The target is a DUF3846 domain-containing protein from Pseudomonadota, possibly just one domain of it: MNTNYTVIRPDGTELNLHMDLPAAPTLQTLRSLIVPHLDGGDLEQVGVLHNGKGTDMFVDEEGLLKRLPRNDKATDIYRAHYLKQNPGVEPEQLGFIAGTAVIFDRRVWF

The starting design is a 74-residue minibinder: DDDDDEELRIGRVLLERARRLRQQFAFIVADYRERRRRGDGGEADAIFLLALRNFFESYRRFERKLRAFLRRVQ

In silico complex, binder last:
């Protein structure tokens, strides 16, 4: 099925891509699409709400430890969904998304 | 002094990763329960086991970093 995904860089630039993928892609397939856009780390999945749908966002698993630059667009998406799912959490308690983020137009992580 | 600030930063990063792992696990369980409720039991079981395998790989990587951090602050 044709699947759209967006690479969001910390400077706010976006690269829109697409690929014909199975309904449930393998982890190996997902890594091949995502990891080249990350900064040397493996992927970390983050569930988000994007365009009114629950989708998957992927970030560098070690982005915060490596002090990669803050990604404001991805951080807003991450925090908005997290706070909606966890209403007792104070916004000050949440970290930010560091580095490049890759967000899909549908769930690809099972 | 600078080492103390770095240790505090790493600690906060590890706490954030723990929160994301907890959210990931909660999501895996919720997705499984929804699939079972819909009557997709066989597929639900297979997906759940794959998701748990991926989750525990992430957890092991986090645990290794936490152990290294605890040794550093000794």
């Amino acid at each position: 099925m044709n699947t759209n995904y967006t690479v969001i860089r910390p400077d706010g630039t976006e690269l829109n891509l697409h690929m014909d993928l199975p309904a449930a892609p393998t982890l190996q397939t997902l890594r091949s699409l995502i990891v080249p856009h990350l900064d040397g780390g493996d992927l970390e999945q983050v569930g988000v709400l994007h365009n009114g749908k629950g989708t998957d966002m992927f970030v560098d698993e070690e982005g915060l430890l490596k002090r990669l630059p803050r990604n404001d667009k991805a951080t807003d998406i991450y925090r908005a969904h997290y706070l909606k799912q966890n209403p007792g959490v104070e916004p000050e308690q949440l970290g930010f998304i560091a580095g490049t983020a890759v967000i899909f137009d549908r769930r690809v992580w099972f | 002094d600078d080492d103390d600030d770095e240790e505090l930063r790493i600690g906060r990063v590890l706490l954030e990763r723990a929160r994301r792992l907890r959210q990931q696990f909660a999501f895996i369980v919720a997705d499984y329960r929804e699939r079972r409720r819909r009557g997709d039991g066989g597929e639900a079981d297979a997906i759940f086991l794959l998701a748990l395998r991926n989750f525990f790989e992430s957890y092991r990587r986090f645990e290794r970093k936490l152990r290294a951090f605890l040794r550093r602050v000794q």

The binder lays two helices across the target. Helix 1 runs from the target's Leu64, Leu65 and Arg67, past Tyr78 and Tyr82, to Arg107. Helix 2 meets the target's loop residues Trp109 and Phe110 and its acidic pair, Glu61 and Glu62. Every structure and binding outcome here is a prediction, with no measurement behind it.

## Arg64Gln

What does Arg64Gln do in binder helix 2? Predicted binding stays about level, and the starting design remains the baseline. Neither side chain makes a lasting contact with the target, which may be why the charge is dispensable.

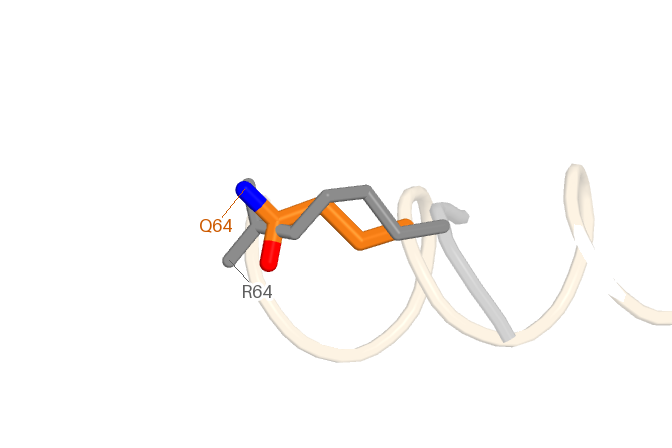
Arg64Gln, with the old side chain gray and the new one orange; target residues, blue in other close-ups, are too distant to appear. Throughout, dashed lines are the polar contacts of just the one model drawn; the text goes by what most predictions agree on, which may be fewer bonds.

## Leu50Arg

How does Leu50Arg, also in helix 2, fare? It is predicted to boost binding and becomes the baseline. Leucine has no steady partner, whereas arginine hydrogen-bonds to the backbone of the target's Pro25. Its length and polar tip probably let it use a site that leucine cannot.

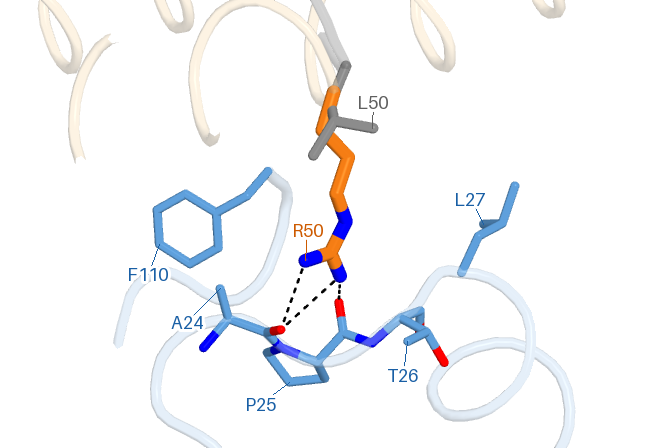
Leu50Arg beside target Pro25, Leu27 and Phe110.

## Glu16Met

What follows from Glu16Met in helix 1? The mutant is inferior by the score. Glutamate rests against the target's Leu64, Tyr78 and Gly95, hydrogen-bonding to Tyr78 and the Gly95 backbone. Methionine keeps only the packing against Gly95, suggesting that a flexible, greasy chain cannot replace the carboxylate.

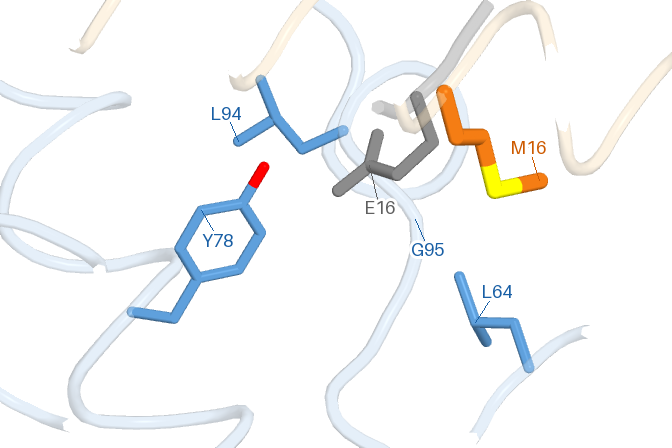
Glu16Met with target Leu64, Tyr78 and Gly95.

## Arg9His

Does Arg9His, early in helix 1, change the picture? It is computed to be roughly neutral and is not kept. Like arginine, histidine hydrogen-bonds to the target backbone at Leu64 and Leu65 and lies against Arg67. It removes a close pairing of positive charges, but the binder's Ile10 loses contact with target Leu65, so the effects may cancel.

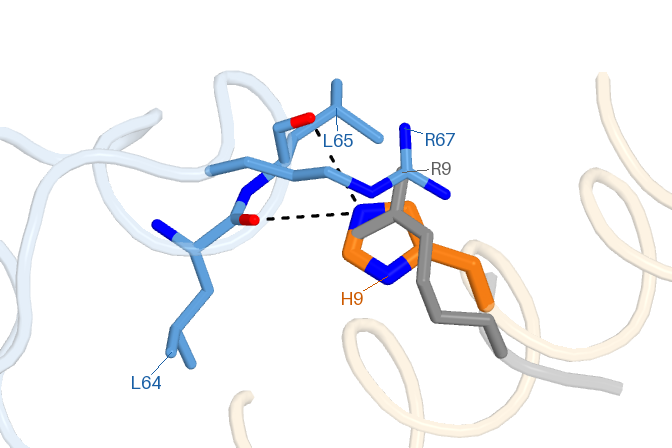
Arg9His near target Leu64, Leu65 and Arg67.

## Gln24Asn and Arg50Leu

What happens when Gln24Asn in helix 1 accompanies Arg50Leu? The pair is predicted to diminish binding. Asn24 keeps glutamine's packing against target Gln45 and adds hydrogen bonds to that side chain and the Gln45 and Gly47 backbone. Leu50 trades the bond to target Pro25 for contact with Phe110. Undoing the earlier gain is a plausible cause, though Asn24 is never tested alone.

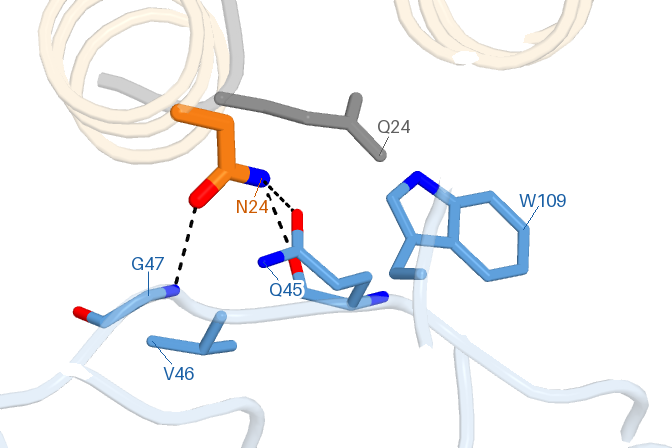
Gln24Asn alongside target Gln45, Val46 and Gly47.

## Arg22Ala

Where does Arg22Ala in helix 1 leave the design? About even by the score, so the baseline stands. Arginine's hydrogen bonds to the target's Tyr82 and Asn86 vanish, and alanine offers nothing in their place. Such bonds may earn little when water can satisfy the same groups.

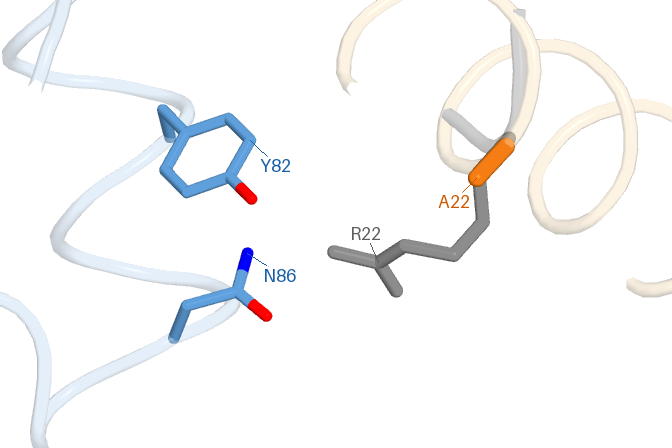
Arg22Ala with target Tyr82 and Asn86.

## Arg35Leu and Asn54Val

How do Arg35Leu in helix 1 and Asn54Val in helix 2 perform together? They are computed to be unfavorable. Leu35 loses arginine's glancing contact with target Phe110. Val54 still meets target Trp109 but cannot make asparagine's hydrogen bond to the Phe110 backbone, which the binder's Arg50 takes up. Either substitution could be responsible.

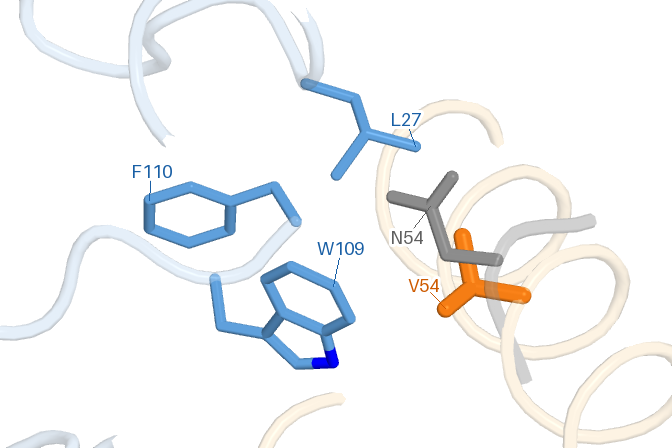
Asn54Val beside target Leu27, Trp109 and Phe110.

## Arg9Gln and Glu16Leu

What about Arg9Gln with Glu16Leu, both in helix 1? This mutant is far inferior by the score. It cannot be placed reliably on the target, so its contacts are unknown. Leucine cannot form Glu16's hydrogen bonds, which echoes the methionine result, but Gln9 may share the blame.

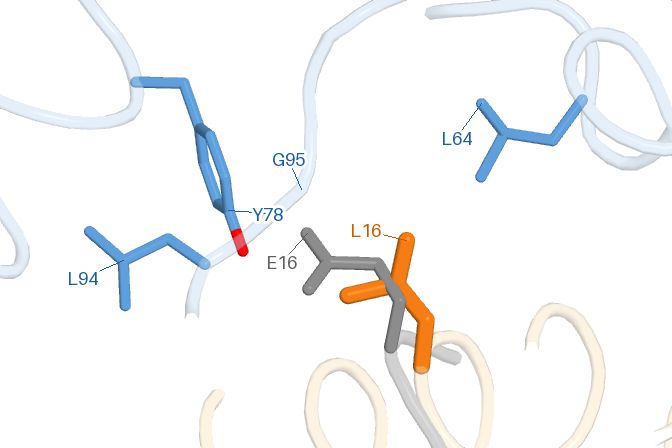
Glu16Leu with target Leu64, Tyr78 and Gly95.

## Glu16Ala and Phe27Trp

What comes of pairing Glu16Ala with Phe27Trp, farther along helix 1? Binding is predicted to diminish. Tryptophan covers the same target residues as phenylalanine: Gly47, Gly54, Thr55 and Arg107. Alanine gives up glutamate's hydrogen bonds and merely grazes target Leu64, making it the likelier, though unproven, cause.

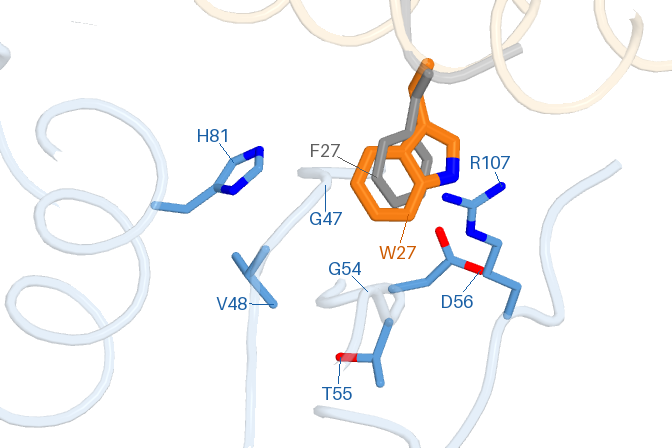
Phe27Trp among target Gly47, Gly54, Thr55 and Arg107.

## Glu16Asp and Lys65Tyr

How does the design respond to Glu16Asp plus Lys65Tyr in helix 2? The combination is computed to be unfavorable. Aspartate, one carbon shorter, keeps the bond to the target's Gly95 backbone but loses Tyr78 and Leu64. Tyr65 still lies against target Glu62 and Leu65, with a hydrogen bond replacing lysine's salt bridge to Glu62. Lost reach, lost charge or both could matter.

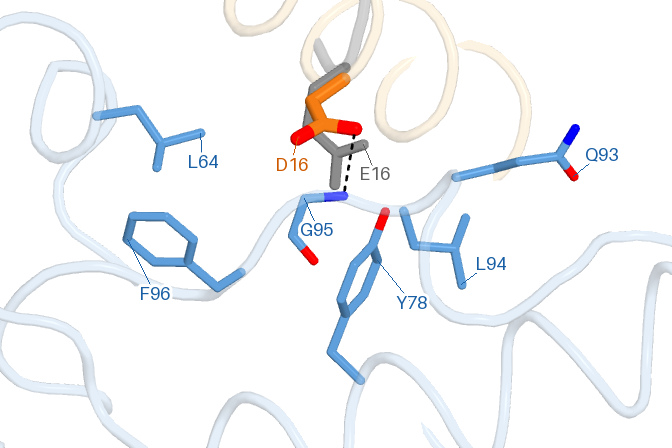
Glu16Asp near target Leu64, Tyr78 and Gly95.

## Gln23Phe and Ala51Ser

What do Gln23Phe in helix 1 and Ala51Ser in helix 2 do together? They are predicted to boost binding greatly, and both enter the baseline. Phe23 gives up glutamine's hydrogen bond to target Asn86 but sits against Tyr78 as well as Tyr82, a natural setting for an aromatic ring. Ser51 exchanges alanine's contact with target Phe110 for a hydrogen bond to Arg107.

Nearby, the binder's Gln24 gains a bond to the target's Gly47 backbone, and binder Phe27 reaches target Val48 and His81. Some contacts disappear, including binder Asn54's bond to target Phe110. The gain may reflect a better overall fit, and neither substitution can claim it alone.

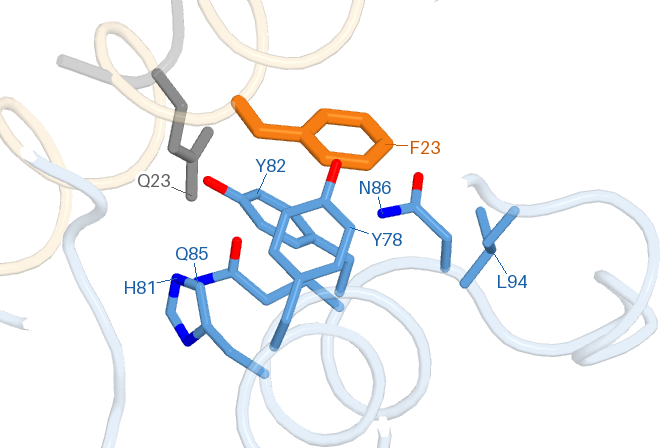
Gln23Phe with target Tyr78, His81, Tyr82 and Asn86.

## Ile47Leu

Does Ile47Leu in helix 2 make a difference? Yes, it is inferior by the score. Both isomers touch the target's Phe110, but the hydrogen bond to that residue's backbone passes from the binder's Arg50 to its Asn54. Branching may affect how this helix sits, though the contacts offer no clear explanation.

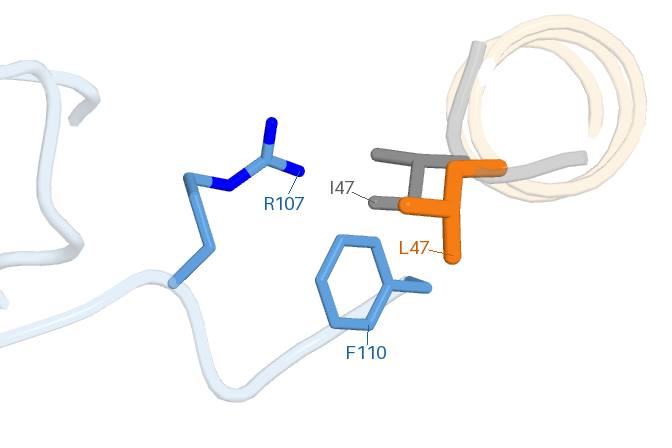
Ile47Leu beside target Arg107 and Phe110.

## Phe27Glu

What is the effect of Phe27Glu in helix 1? Predicted binding hardly moves, and the baseline keeps phenylalanine. The ring's broad packing against target Gly47, Val48, Gly54, His81 and Arg107 gives way to a hydrogen bond with His81. The binder's Phe23, Gln24 and Ser51 also lose contacts, but its Arg19 and Arg22 re-engage target Tyr82, which may compensate.

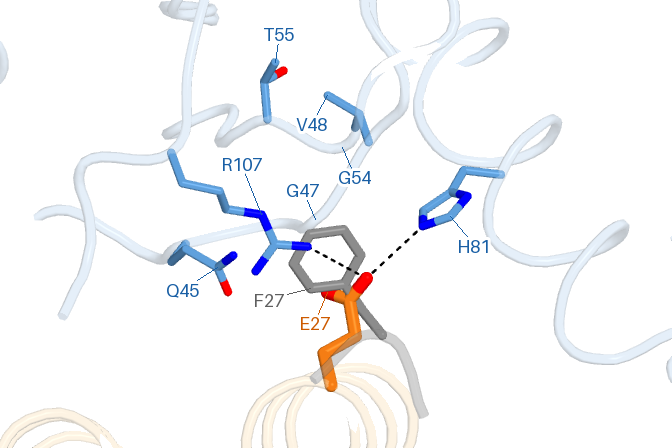
Phe27Glu among target Gly47, Val48, His81 and Arg107.

## Arg9Phe and Lys65Leu

How does Arg9Phe with Lys65Leu, one on each helix, turn out? The mutant is predicted to diminish binding. Phe9 rests against the target's Leu65 and Arg67, without arginine's backbone hydrogen bond. At binder position 65, leucine loses the salt bridge to target Glu62 and finds no lasting partner.

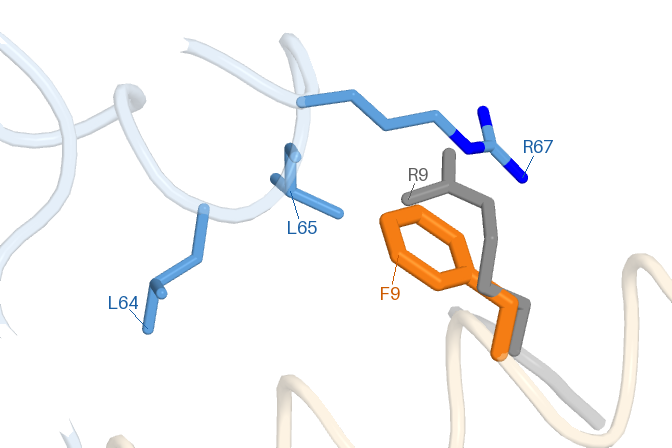
Arg9Phe in the double mutant, with target Leu64, Leu65 and Arg67.

## Arg9Phe

And what does Arg9Phe do alone? It is computed to be about neutral and is not carried forward. The ring makes the same contacts as in the double mutant, perhaps offsetting the lost hydrogen bond with packing and less repulsion from target Arg67. This points to Lys65Leu as the costly half of that pair.

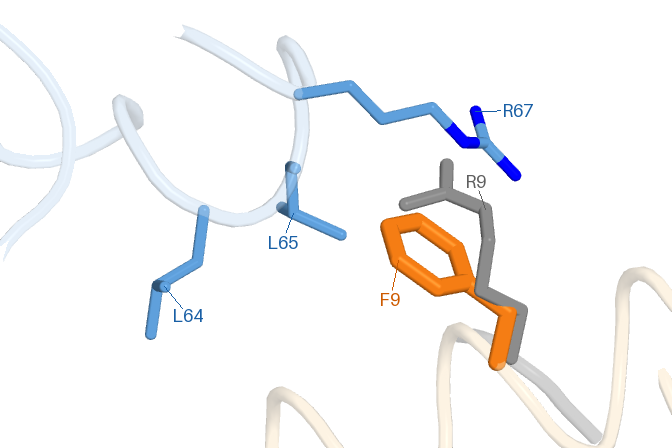
Arg9Phe alone, with target Leu64, Leu65 and Arg67.

## Asp31Asn

What results from Asp31Asn in helix 1? It is computed to be strongly unfavorable. Aspartate forms a salt bridge with the target's Arg107, while neutral asparagine only touches and hydrogen-bonds to it. Contacts shift along the helix too, with binder Phe23 leaving target Tyr78 and binder Arg19 releasing the target's Gln93 backbone. Since the two side chains are so close in shape, charge probably anchors this region.

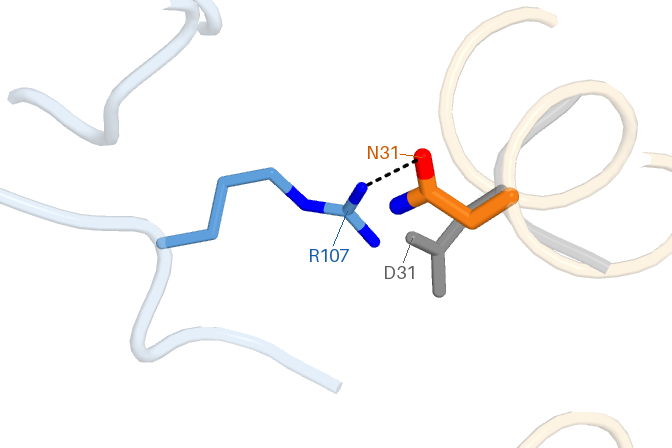
Asp31Asn beside target Arg107, with the old binder laid onto the new pose.

## What this target wants

The best design carries Gln23Phe, Leu50Arg and Ala51Ser and is far superior to the start by the score: DDDDDEELRIGRVLLERARRLRFQFAFIVADYRERRRRGDGGEADAIFLRSLRNFFESYRRFERKLRAFLRRVQ

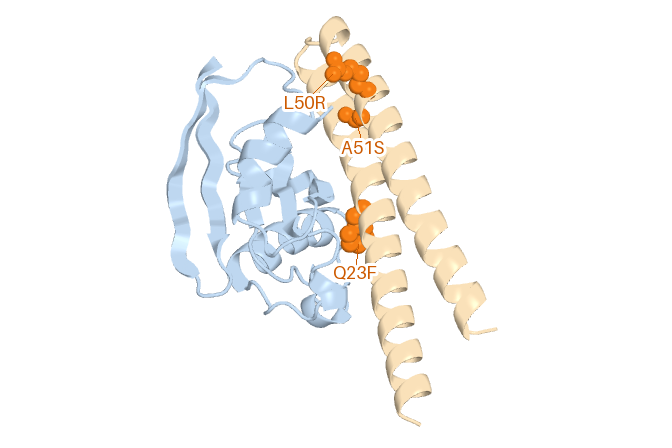
The final complex, with the target pale blue, the binder pale orange and the changed side chains as orange spheres.

On binder helix 1, the predictions favor a negative charge at position 31, facing target Arg107, and glutamate at 16. Every mutant replacing Glu16 fares worse, although its only steady contact in the final model is with target Leu64. They also favor aromatic Phe23 against the target's Tyr78 and Tyr82, jointly with small, polar Ser51 on helix 2.

Elsewhere on helix 2, they favor isoleucine at 47 and arginine at 50, both meeting target Phe110 in the final model, and a positive lysine at 65 opposite target Glu62. The binder's Glu6, Arg20 and Arg61 form further salt bridges, but their importance is untested.

Binder positions 9, 22 and 64 tolerate the single substitutions tried, and 27 accepts glutamate. The changes to avoid, by these predictions, are neutralizing Asp31 or Lys65, shortening Glu16 or making it hydrophobic, and treating leucine as interchangeable with Ile47.